The target was a DUF6894 family protein from Sphingomonadales.

Target sequence: MPRYFFHLYDDIVLHDEEGIELPDIAAARDEAVRAAREMACQEVQNGKLSLHHRIEVEDEQNRPVLTLPFKAAFAVEDKSAG

Starting antibody Fv, with heavy (HC) and light (LC) chains each numbered sequentially: VH: QVQLVESGGGLVKPGGSLRLSCAASGFTLREQAVNWVRQAPGKGLEWVGRIRSKKYGGTTDHAAPVKGRFAISRDDSENTLYLQMNSLKTEDTAVYYCTTYLREETSWEIRYIEVWGQGTMVTVSS VL: DIQMTQSPSSLSASVGDRVTITCRAGQSIDYVVNWYQQKPGKAPKLLIYADSNLASGVPSRFSGSGSGTDFTLTISSLQREDFATYYCQQLSSDDSFGGGTKVEIK

A model of the two together, with the target as the first chain:
Amino acid sequence: MPRYFFHLYDDIVLHDEEGIELPDIAAARDEAVRAAREMACQEVQNGKLSLHHRIEVEDEQNRPVLTLPFKAAFAVEDKSAG
Amino acid sequence: QVQLVESGGGLVKPGGSLRLSCAASGFTLREQAVNWVRQAPGKGLEWVGRIRSKKYGGTTDHAAPVKGRFAISRDDSENTLYLQMNSLKTEDTAVYYCTTYLREETSWEIRYIEVWGQGTMVTVSS
Amino acid sequence: DIQMTQSPSSLSASVGDRVTITCRAGQSIDYVVNWYQQKPGKAPKLLIYADSNLASGVPSRFSGSGSGTDFTLTISSLQREDFATYYCQQLSSDDSFGGGTKVEIK
Repeated sequence: MPRYFFHLYDDIVLHDEEGIELPDIAAARDEAVRAAREMACQEVQNGKLSLHHRIEVEDEQNRPVLTLPFKAAFAVEDKSAG
Repeated sequence: QVQLVESGGGLVKPGGSLRLSCAASGFTLREQAVNWVRQAPGKGLEWVGRIRSKKYGGTTDHAAPVKGRFAISRDDSENTLYLQMNSLKTEDTAVYYCTTYLREETSWEIRYIEVWGQGTMVTVSS
Repeated sequence: DIQMTQSPSSLSASVGDRVTITCRAGQSIDYVVNWYQQKPGKAPKLLIYADSNLASGVPSRFSGSGSGTDFTLTISSLQREDFATYYCQQLSSDDSFGGGTKVEIK
């Protein structure tokens, strides 16, 4: 089963040195979304949200296979209030 | 500057053997997976095989047409890897390239560099 | 394993034309696709990685798109330096390439 690595790029870089065995790129994309949502929740708890932070996913050969910015992991709705 | 250089190509008869080298400069091969890709004259690119980094067990994969005949190894002290080609066939005639991915990054930027050698020509002919 | 069928095998176009090259997998693939440019006598050069991402130093007239079985490389306004052969590659256990598309400029 392929192994994918999920590196977090925000104000600092956190490398995933262990990786996760996942069946395919679709599963890797789902994991990147889950990770981005979790990190975004932590940012919100600290009073801000930086939608330009991102997950960079690599395969075992260090080949880039996916870039997931936090803004792509969820929808933001801002409906006007009167 | 980062570079891969293949060597060891030449003319060999069918059934013969040849060992190609892929030497790296400007970076360390130990932590890299490396692929061999070949191109027959006037034809397209064909993946031949790979060797994984030592971190991932140093295991190898080979394309079906060469499995059992070709073997990939590395010598990390020489910053070089090898493609041993046995039981060569006329269909193995090609330019052979080695290639790898490098990740260069700062605290705020990541850049991927795909490195290819210039290739070495192997001709298998009676 | 999954073969990548690349089309057309060759084409001729004028400077400024929009050029489209396609690769089709024999079944829906769960892998990403890279695109390469190769000029005569030289090693291939990465243009597009992971379906749609532009490699460093590659002009913005190149773009990639697609998913599932069909993947496309587009050159929005062909330039004289774009005379080359283009290859797709699936990033799988066997990293297979498409058959190539030779682009000739009229």

Every structure and every effect on binding described here came from computation, not experiment.

## Variant 1

After HC E105Q + S107G, the binder was predicted to hold the target about as tightly as its parent, here the starting design. HC Q105 kept the glutamate's hydrogen bonds to target Y9 and H15 and added packing against target Y9 and V13, suggesting that these bonds needed no charge. HC position 107 remained peripheral. Neither substitution was kept.

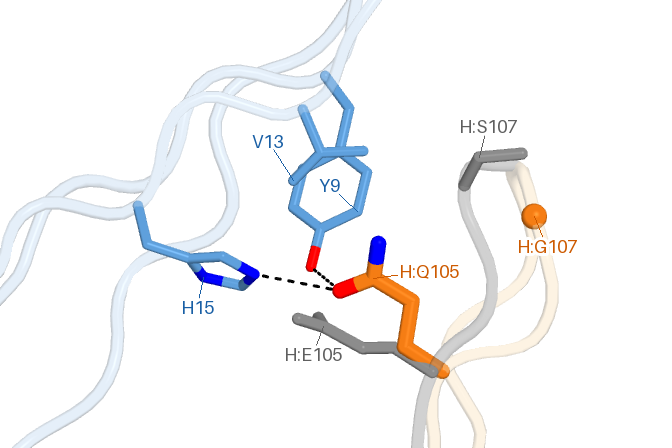
HC E105Q + S107G beside target Y9, V13 and H15, with old side chains gray, new ones orange and target residues blue. Each close-up shows one of several predicted models, with close polar atoms joined by dashes; some don't hold up in repeat predictions, and the text doesn't count them.

## Variant 2

With LC D30E + L91I present, the predicted hold tightened. LC D30 had sat close to the like-charged target D24. The longer glutamate instead formed a salt bridge with target R29 and lay against A26, plausibly trading repulsion for attraction. LC I91 kept the leucine's packing with target R63 and added a backbone hydrogen bond to it. This variant became the parent.

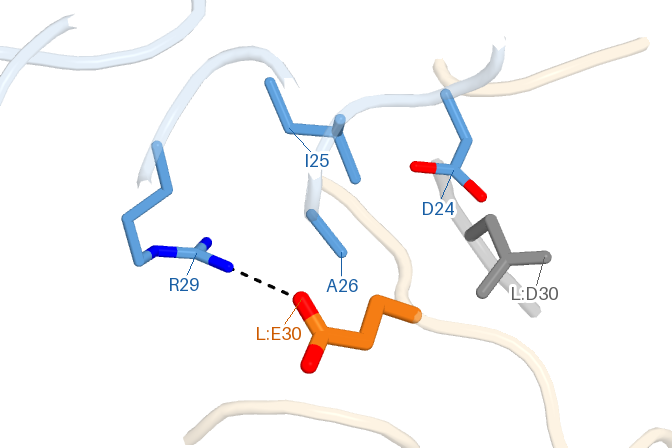
LC D30E with target D24, I25, A26 and R29.

## Variant 3

The computed effect of HC Y56F + LC V32G + LC I91Y on binding was strongly unfavorable. No reliable complex emerged, so the new contacts were unknown. Glycine removed the LC side chain that had met target I25 and V65, and tyrosine may have crowded target R63. HC Y56F removed only a hydroxyl. The parent was retained.

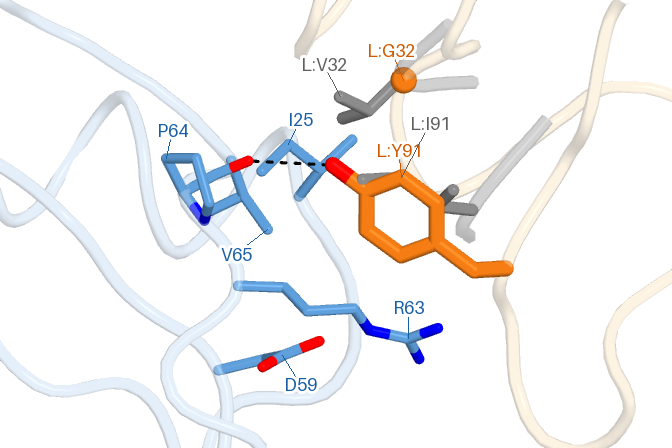
LC I91Y + V32G with target I25, R63, P64 and V65.

## Variant 4

Predicted binding strength for HC Y101W + W108P was higher than for the parent. HC W101 rested against target R63 and P64 as the tyrosine had, perhaps covering them better with its larger ring. Both residues at HC 108 only grazed the target, so the contacts did not settle which substitution mattered. Both were carried forward.

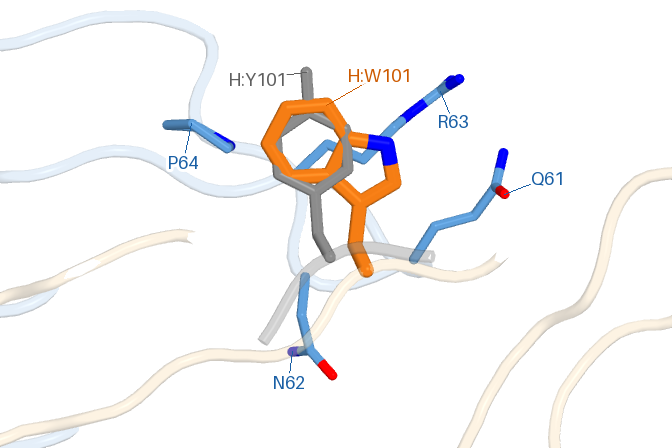
HC Y101W with target Q61, N62, R63 and P64.

## Variant 5

After HC R52H + LC V32L, the modelled binder held on more loosely than the parent. Histidine, shorter and mostly uncharged, lost the arginine's salt bridge with target E60. LC L32 still met target I25 and V65, but nearby LC E30 lost its contact with target A26. Either change could have been responsible, and both were dropped.

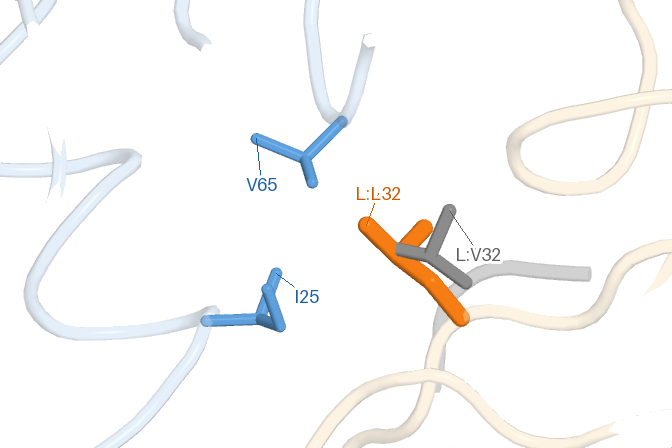
LC V32L with target I25 and V65.

## Variant 6

With HC A33E + R52M, the predicted hold loosened sharply. The complex could not be modelled with confidence. In the parent, the small HC A33 touched target Q61 and HC R52 paired with target E60. Adding an acid while removing a base probably suited this acidic loop poorly. The parent stood.

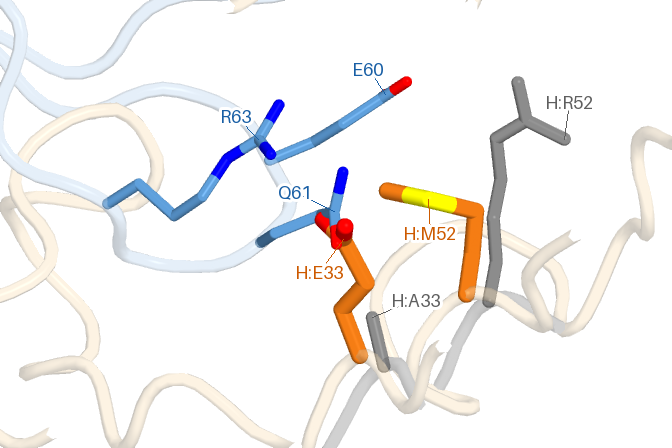
HC A33E + R52M laid onto the parent's pose, with target E60, Q61 and R63.

## Variant 7

HC Y56F + LC Y31V + LC D51A had a favorable computed effect on binding. HC F56 kept the ring contacts with target F5 and E60, so the hydroxyl seemed dispensable. LC V31 came to brush target I25, LC 51 still had no stable contact, and the backbone bond from LC I91 to target R63 reappeared. These small shifts did not clearly explain the gain. All three substitutions entered the parent.

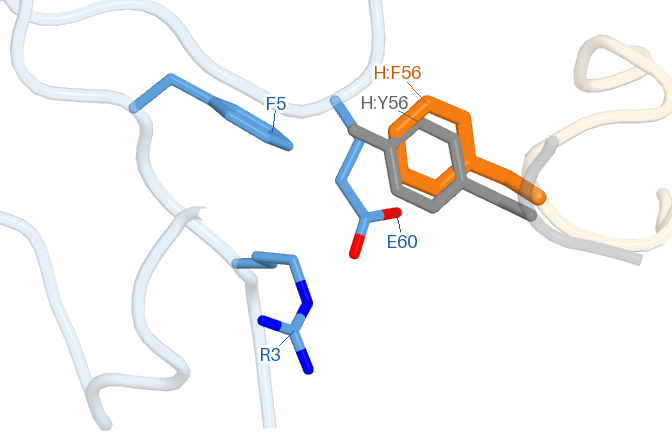
HC Y56F with target R3, F5 and E60.

## Variant 8

Predicted binding for HC S107D + LC V32L + LC A50G was far weaker than for the parent. Glycine gave up the methyl group with which LC A50 had touched target V65. LC L32 kept the valine's partners, and HC 107 stayed marginal. The HC R52 salt bridge to target E60 and the HC P108 backbone bond to target R54 also disappeared, suggesting a wider disturbance. Nothing was kept.

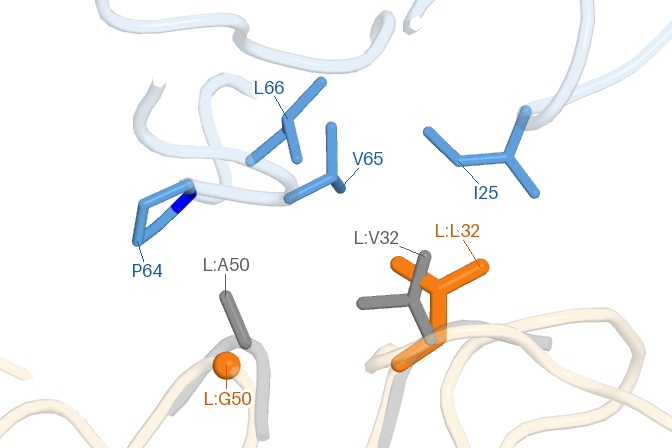
LC V32L + A50G with target I25, P64, V65 and L66.

## Variant 9

After HC F56I + LC V32L + LC A50Y, the binder was expected to hold on far more loosely than the parent. HC I56 lost the aromatic contact with target F5, and LC L32 no longer reached target V65. LC Y50 spread over target I25, P64 and V65 and hydrogen-bonded to D59, but its bulk may have shifted the fit. The variant was discarded.

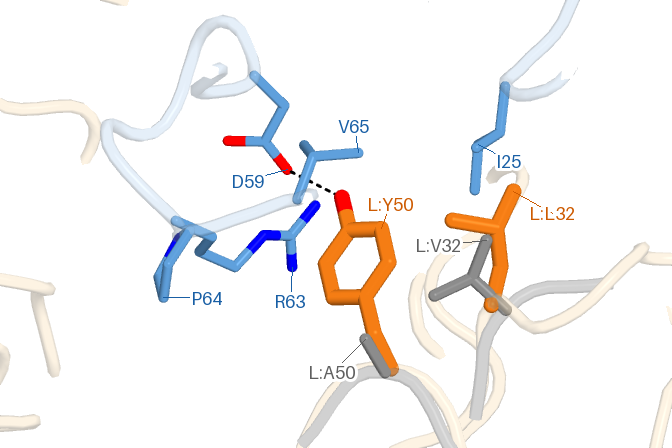
LC A50Y + V32L, with the parent laid onto the new pose, near target I25, D59, P64 and V65.

## Variant 10

With HC N35L + R52G + S107F, the modelled hold loosened greatly. No dependable pose was found. Leucine could not replace the HC N35 hydrogen bond to target Q61, nor glycine the HC R52 salt bridge to target E60. Losing both on one target loop was a plausible cause, although the bulky HC F107 could have contributed. The parent was unchanged.

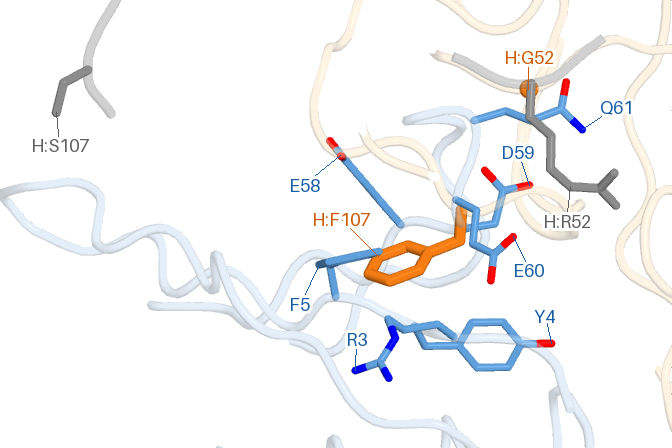
HC S107F + R52G laid onto the parent's pose, with target F5, E58, E60 and Q61.

## Variant 11

The predicted effect of HC W101Y + LC V32Y was strongly unfavorable. HC Y101 still lay against target R63 and P64. LC Y32 kept target I25 and V65 as partners and added a hydrogen bond to Y4, but LC E30 lost its salt bridge with target R29. The large ring may have displaced that pairing. Neither substitution was retained.

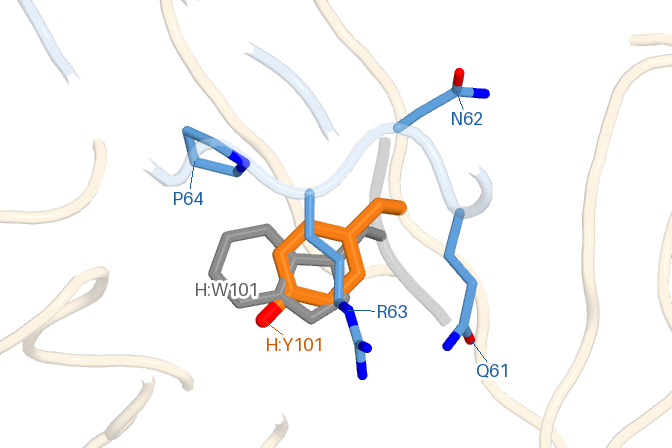
HC W101Y with target Q61, N62, R63 and P64.

## Variant 12

Computed binding strength for HC E105D + P108Y + R111P exceeded the parent's. HC Y108 kept the proline's backbone bond to target R54, settled against target Y9 and V13, and hydrogen-bonded to the backbone of target Y9 and D10. HC P111 met target Y9, where the arginine had made no stable contact.

The shorter HC D105 gave up the bonds to target Y9 and H15, and HC I110 left target Y9. Better packing of CDR-H3 as a whole probably outweighed these losses. This variant became the parent.

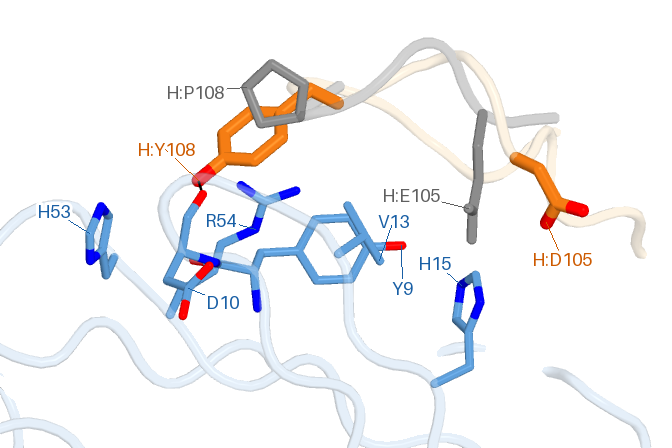
HC P108Y + E105D with target Y9, D10, V13, H15 and R54.

## Variant 13

After HC W101Y + LC E30V, the predicted grip was far looser than the parent's. Valine kept contact with target I25 but lost A26 and the R29 salt bridge. HC Y101 retained the tryptophan's partners, yet HC R103 lost its hydrogen bond to target H15 and its packing with E58. As in variant 11, the smaller ring and the missing bridge came together, so their costs could not be separated. The parent stayed.

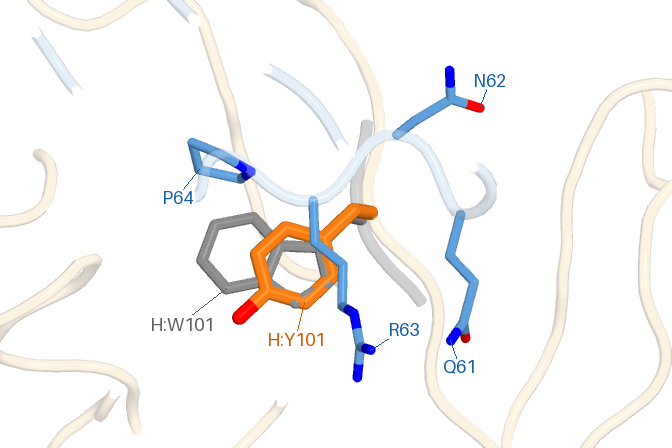
HC W101Y beside target Q61, N62, R63 and P64.

## Variant 14

With HC D105S + LC E30F, the computed hold loosened markedly. The binder adopted a different pose, in which LC F30 lay among target M39, E43, H53 and F70, away from R29. HC S105 lost the aspartate's faint contact with target H15. The LC glutamate may have helped to fix the binder's orientation. Both substitutions were dropped.

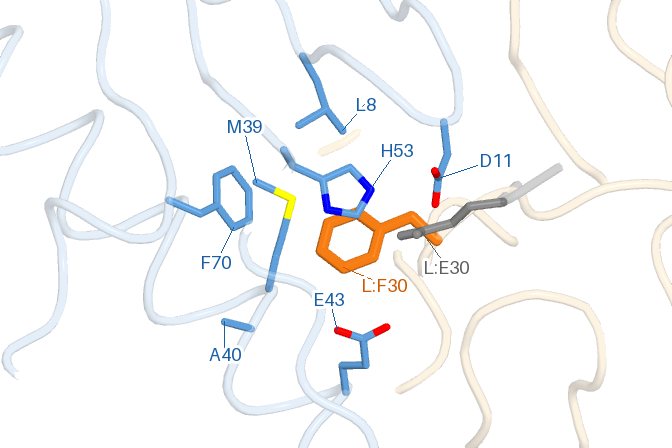
LC E30F, with the parent laid onto the new pose, near target M39, E43, H53 and F70.

## Variant 15

HC E104L + Y108P + E109D had essentially no predicted effect on binding. HC 104 stayed clear of the target, and HC 109 only skimmed target R54. HC P108 lost the tyrosine's bonds to the target Y9 and D10 backbone but still touched Y9 and bonded to R54. The tyrosine therefore seemed replaceable in this setting, a caution against crediting it alone for variant 12. The parent was kept.

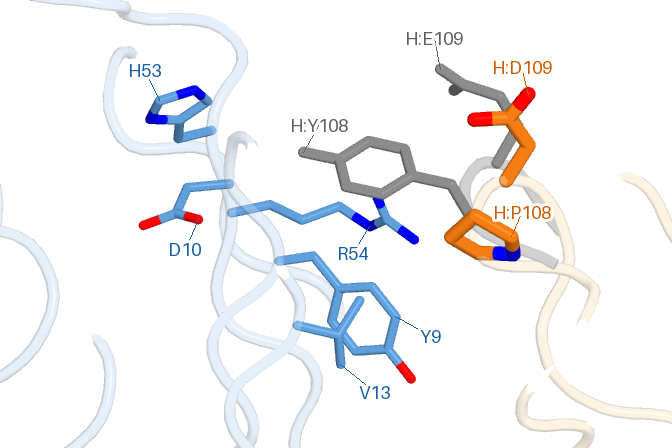
HC Y108P + E109D with target Y9, D10, V13 and R54.

## Variant 16

Modelled binding for HC Y108M + LC V32Y was much weaker than for the parent. HC M108 left target Y9 and D10 and lay against I12 and V13. LC Y32 kept the valine's partners, but the LC E30 bridge to target R29 vanished again, as did the LC I91 bond to target R63. This repetition pointed toward crowding at LC 32. Neither substitution advanced.

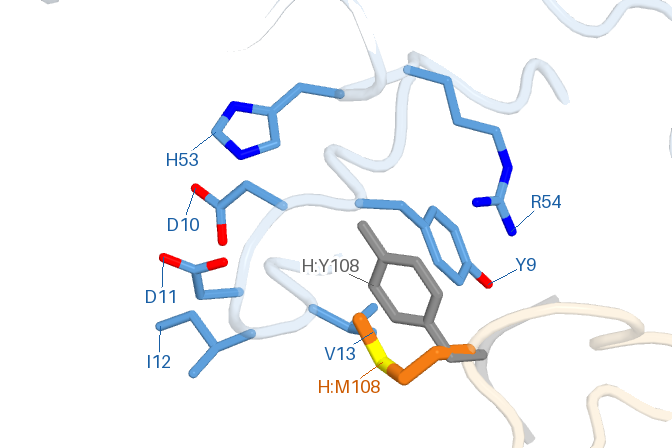
HC Y108M with target Y9, D10, I12, V13 and R54.

## Variant 17

After HC Y112G + LC Y49G + LC N53L, the binder was predicted to hold on far more loosely. No trustworthy complex was obtained. The glycines removed two rings that had met target P64, along with the HC Y112 contacts to target E56 and E58. Leucine could not make the LC N53 hydrogen bond to target T67. Probably too much of the interface went at once, and the parent remained.

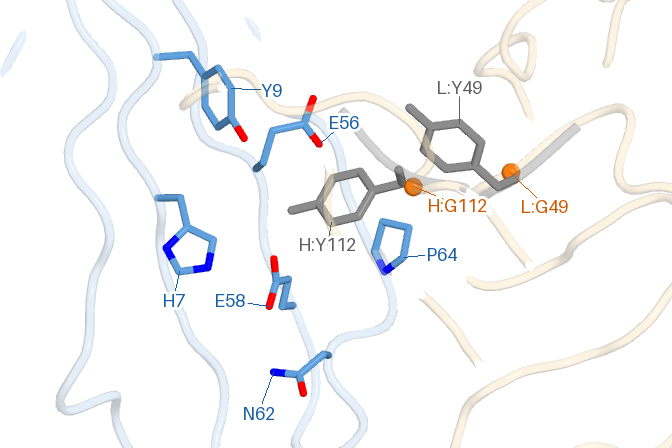
HC Y112G + LC Y49G laid onto the parent's pose, with target E56, E58 and P64.

## Variant 18

With HC W101F + HC Y108G + LC E30A, the expected hold loosened substantially. HC F101 still met target R63 and P64, but HC G108 kept only the backbone bond to target R54, and LC A30 lost target A26 and R29. New contacts between HC D105 and target H15 apparently could not offset three smaller side chains. The variant was set aside.

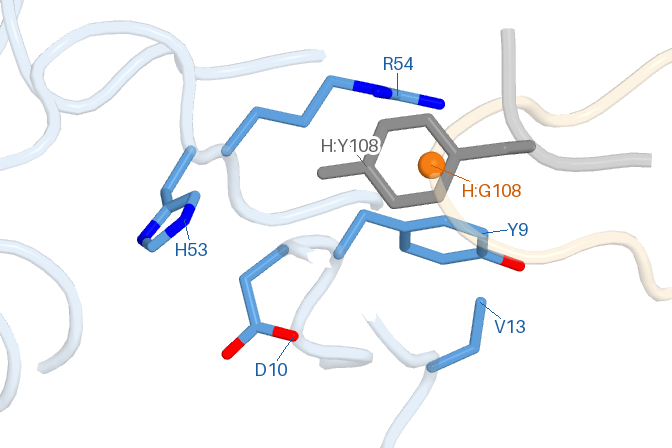
HC Y108G with target Y9, D10, V13 and R54.

## The final design and the target's preferences

Variant 12 was the best overall, with a confidently modelled interface and far stronger predicted binding than the start. It carried HC Y56F + Y101W + E105D + W108Y + R111P and LC D30E + Y31V + D51A + L91I.

Final sequence: VH: QVQLVESGGGLVKPGGSLRLSCAASGFTLREQAVNWVRQAPGKGLEWVGRIRSKKFGGTTDHAAPVKGRFAISRDDSENTLYLQMNSLKTEDTAVYYCTTWLREDTSYEIPYIEVWGQGTMVTVSS VL: DIQMTQSPSSLSASVGDRVTITCRAGQSIEVVVNWYQQKPGKAPKLLIYAASNLASGVPSRFSGSGSGTDFTLTISSLQREDFATYYCQQISSDDSFGGGTKVEIK

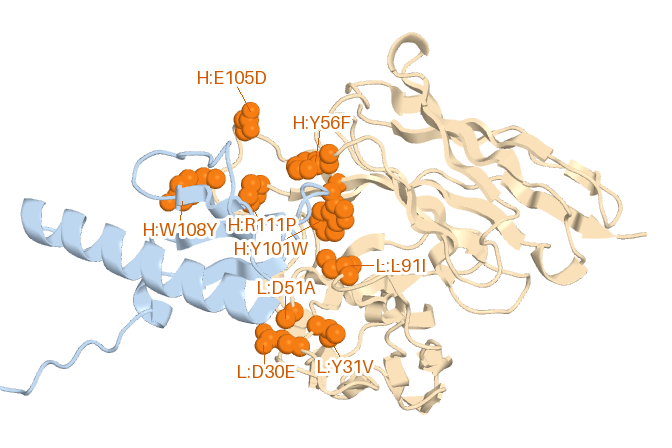
The whole final complex, with the target pale blue, the binder pale orange and side chains that differ from the start as orange spheres.

No substitution was tested alone, so the preferences were inferences. Along target E58 to P64, the predictions favored aromatic rings supported by polar partners. HC W101 covered target R63 and P64, HC Y112 met E58 and P64, LC Y49 met P64, and HC F56 met F5 and E60. HC R103 and LC D95 formed salt bridges with target E58 and R63, while HC N35 and LC N53 hydrogen-bonded to target Q61 and T67.

Near target I25, R29 and V65, the predictions favored glutamate at LC 30 and compact nonpolar side chains at LC V32 and A50. Around target Y9 they accepted tyrosine or proline at HC 108, alongside HC P111.

Every variant that replaced LC E30, changed the size of LC V32 or A50, or shrank HC W101 was predicted to bind less well. So was every variant that replaced HC R52, although its bridge to target E60 was not a steady feature of the final model. The predictions favored keeping these residues and avoiding glycine where a side chain filled the interface.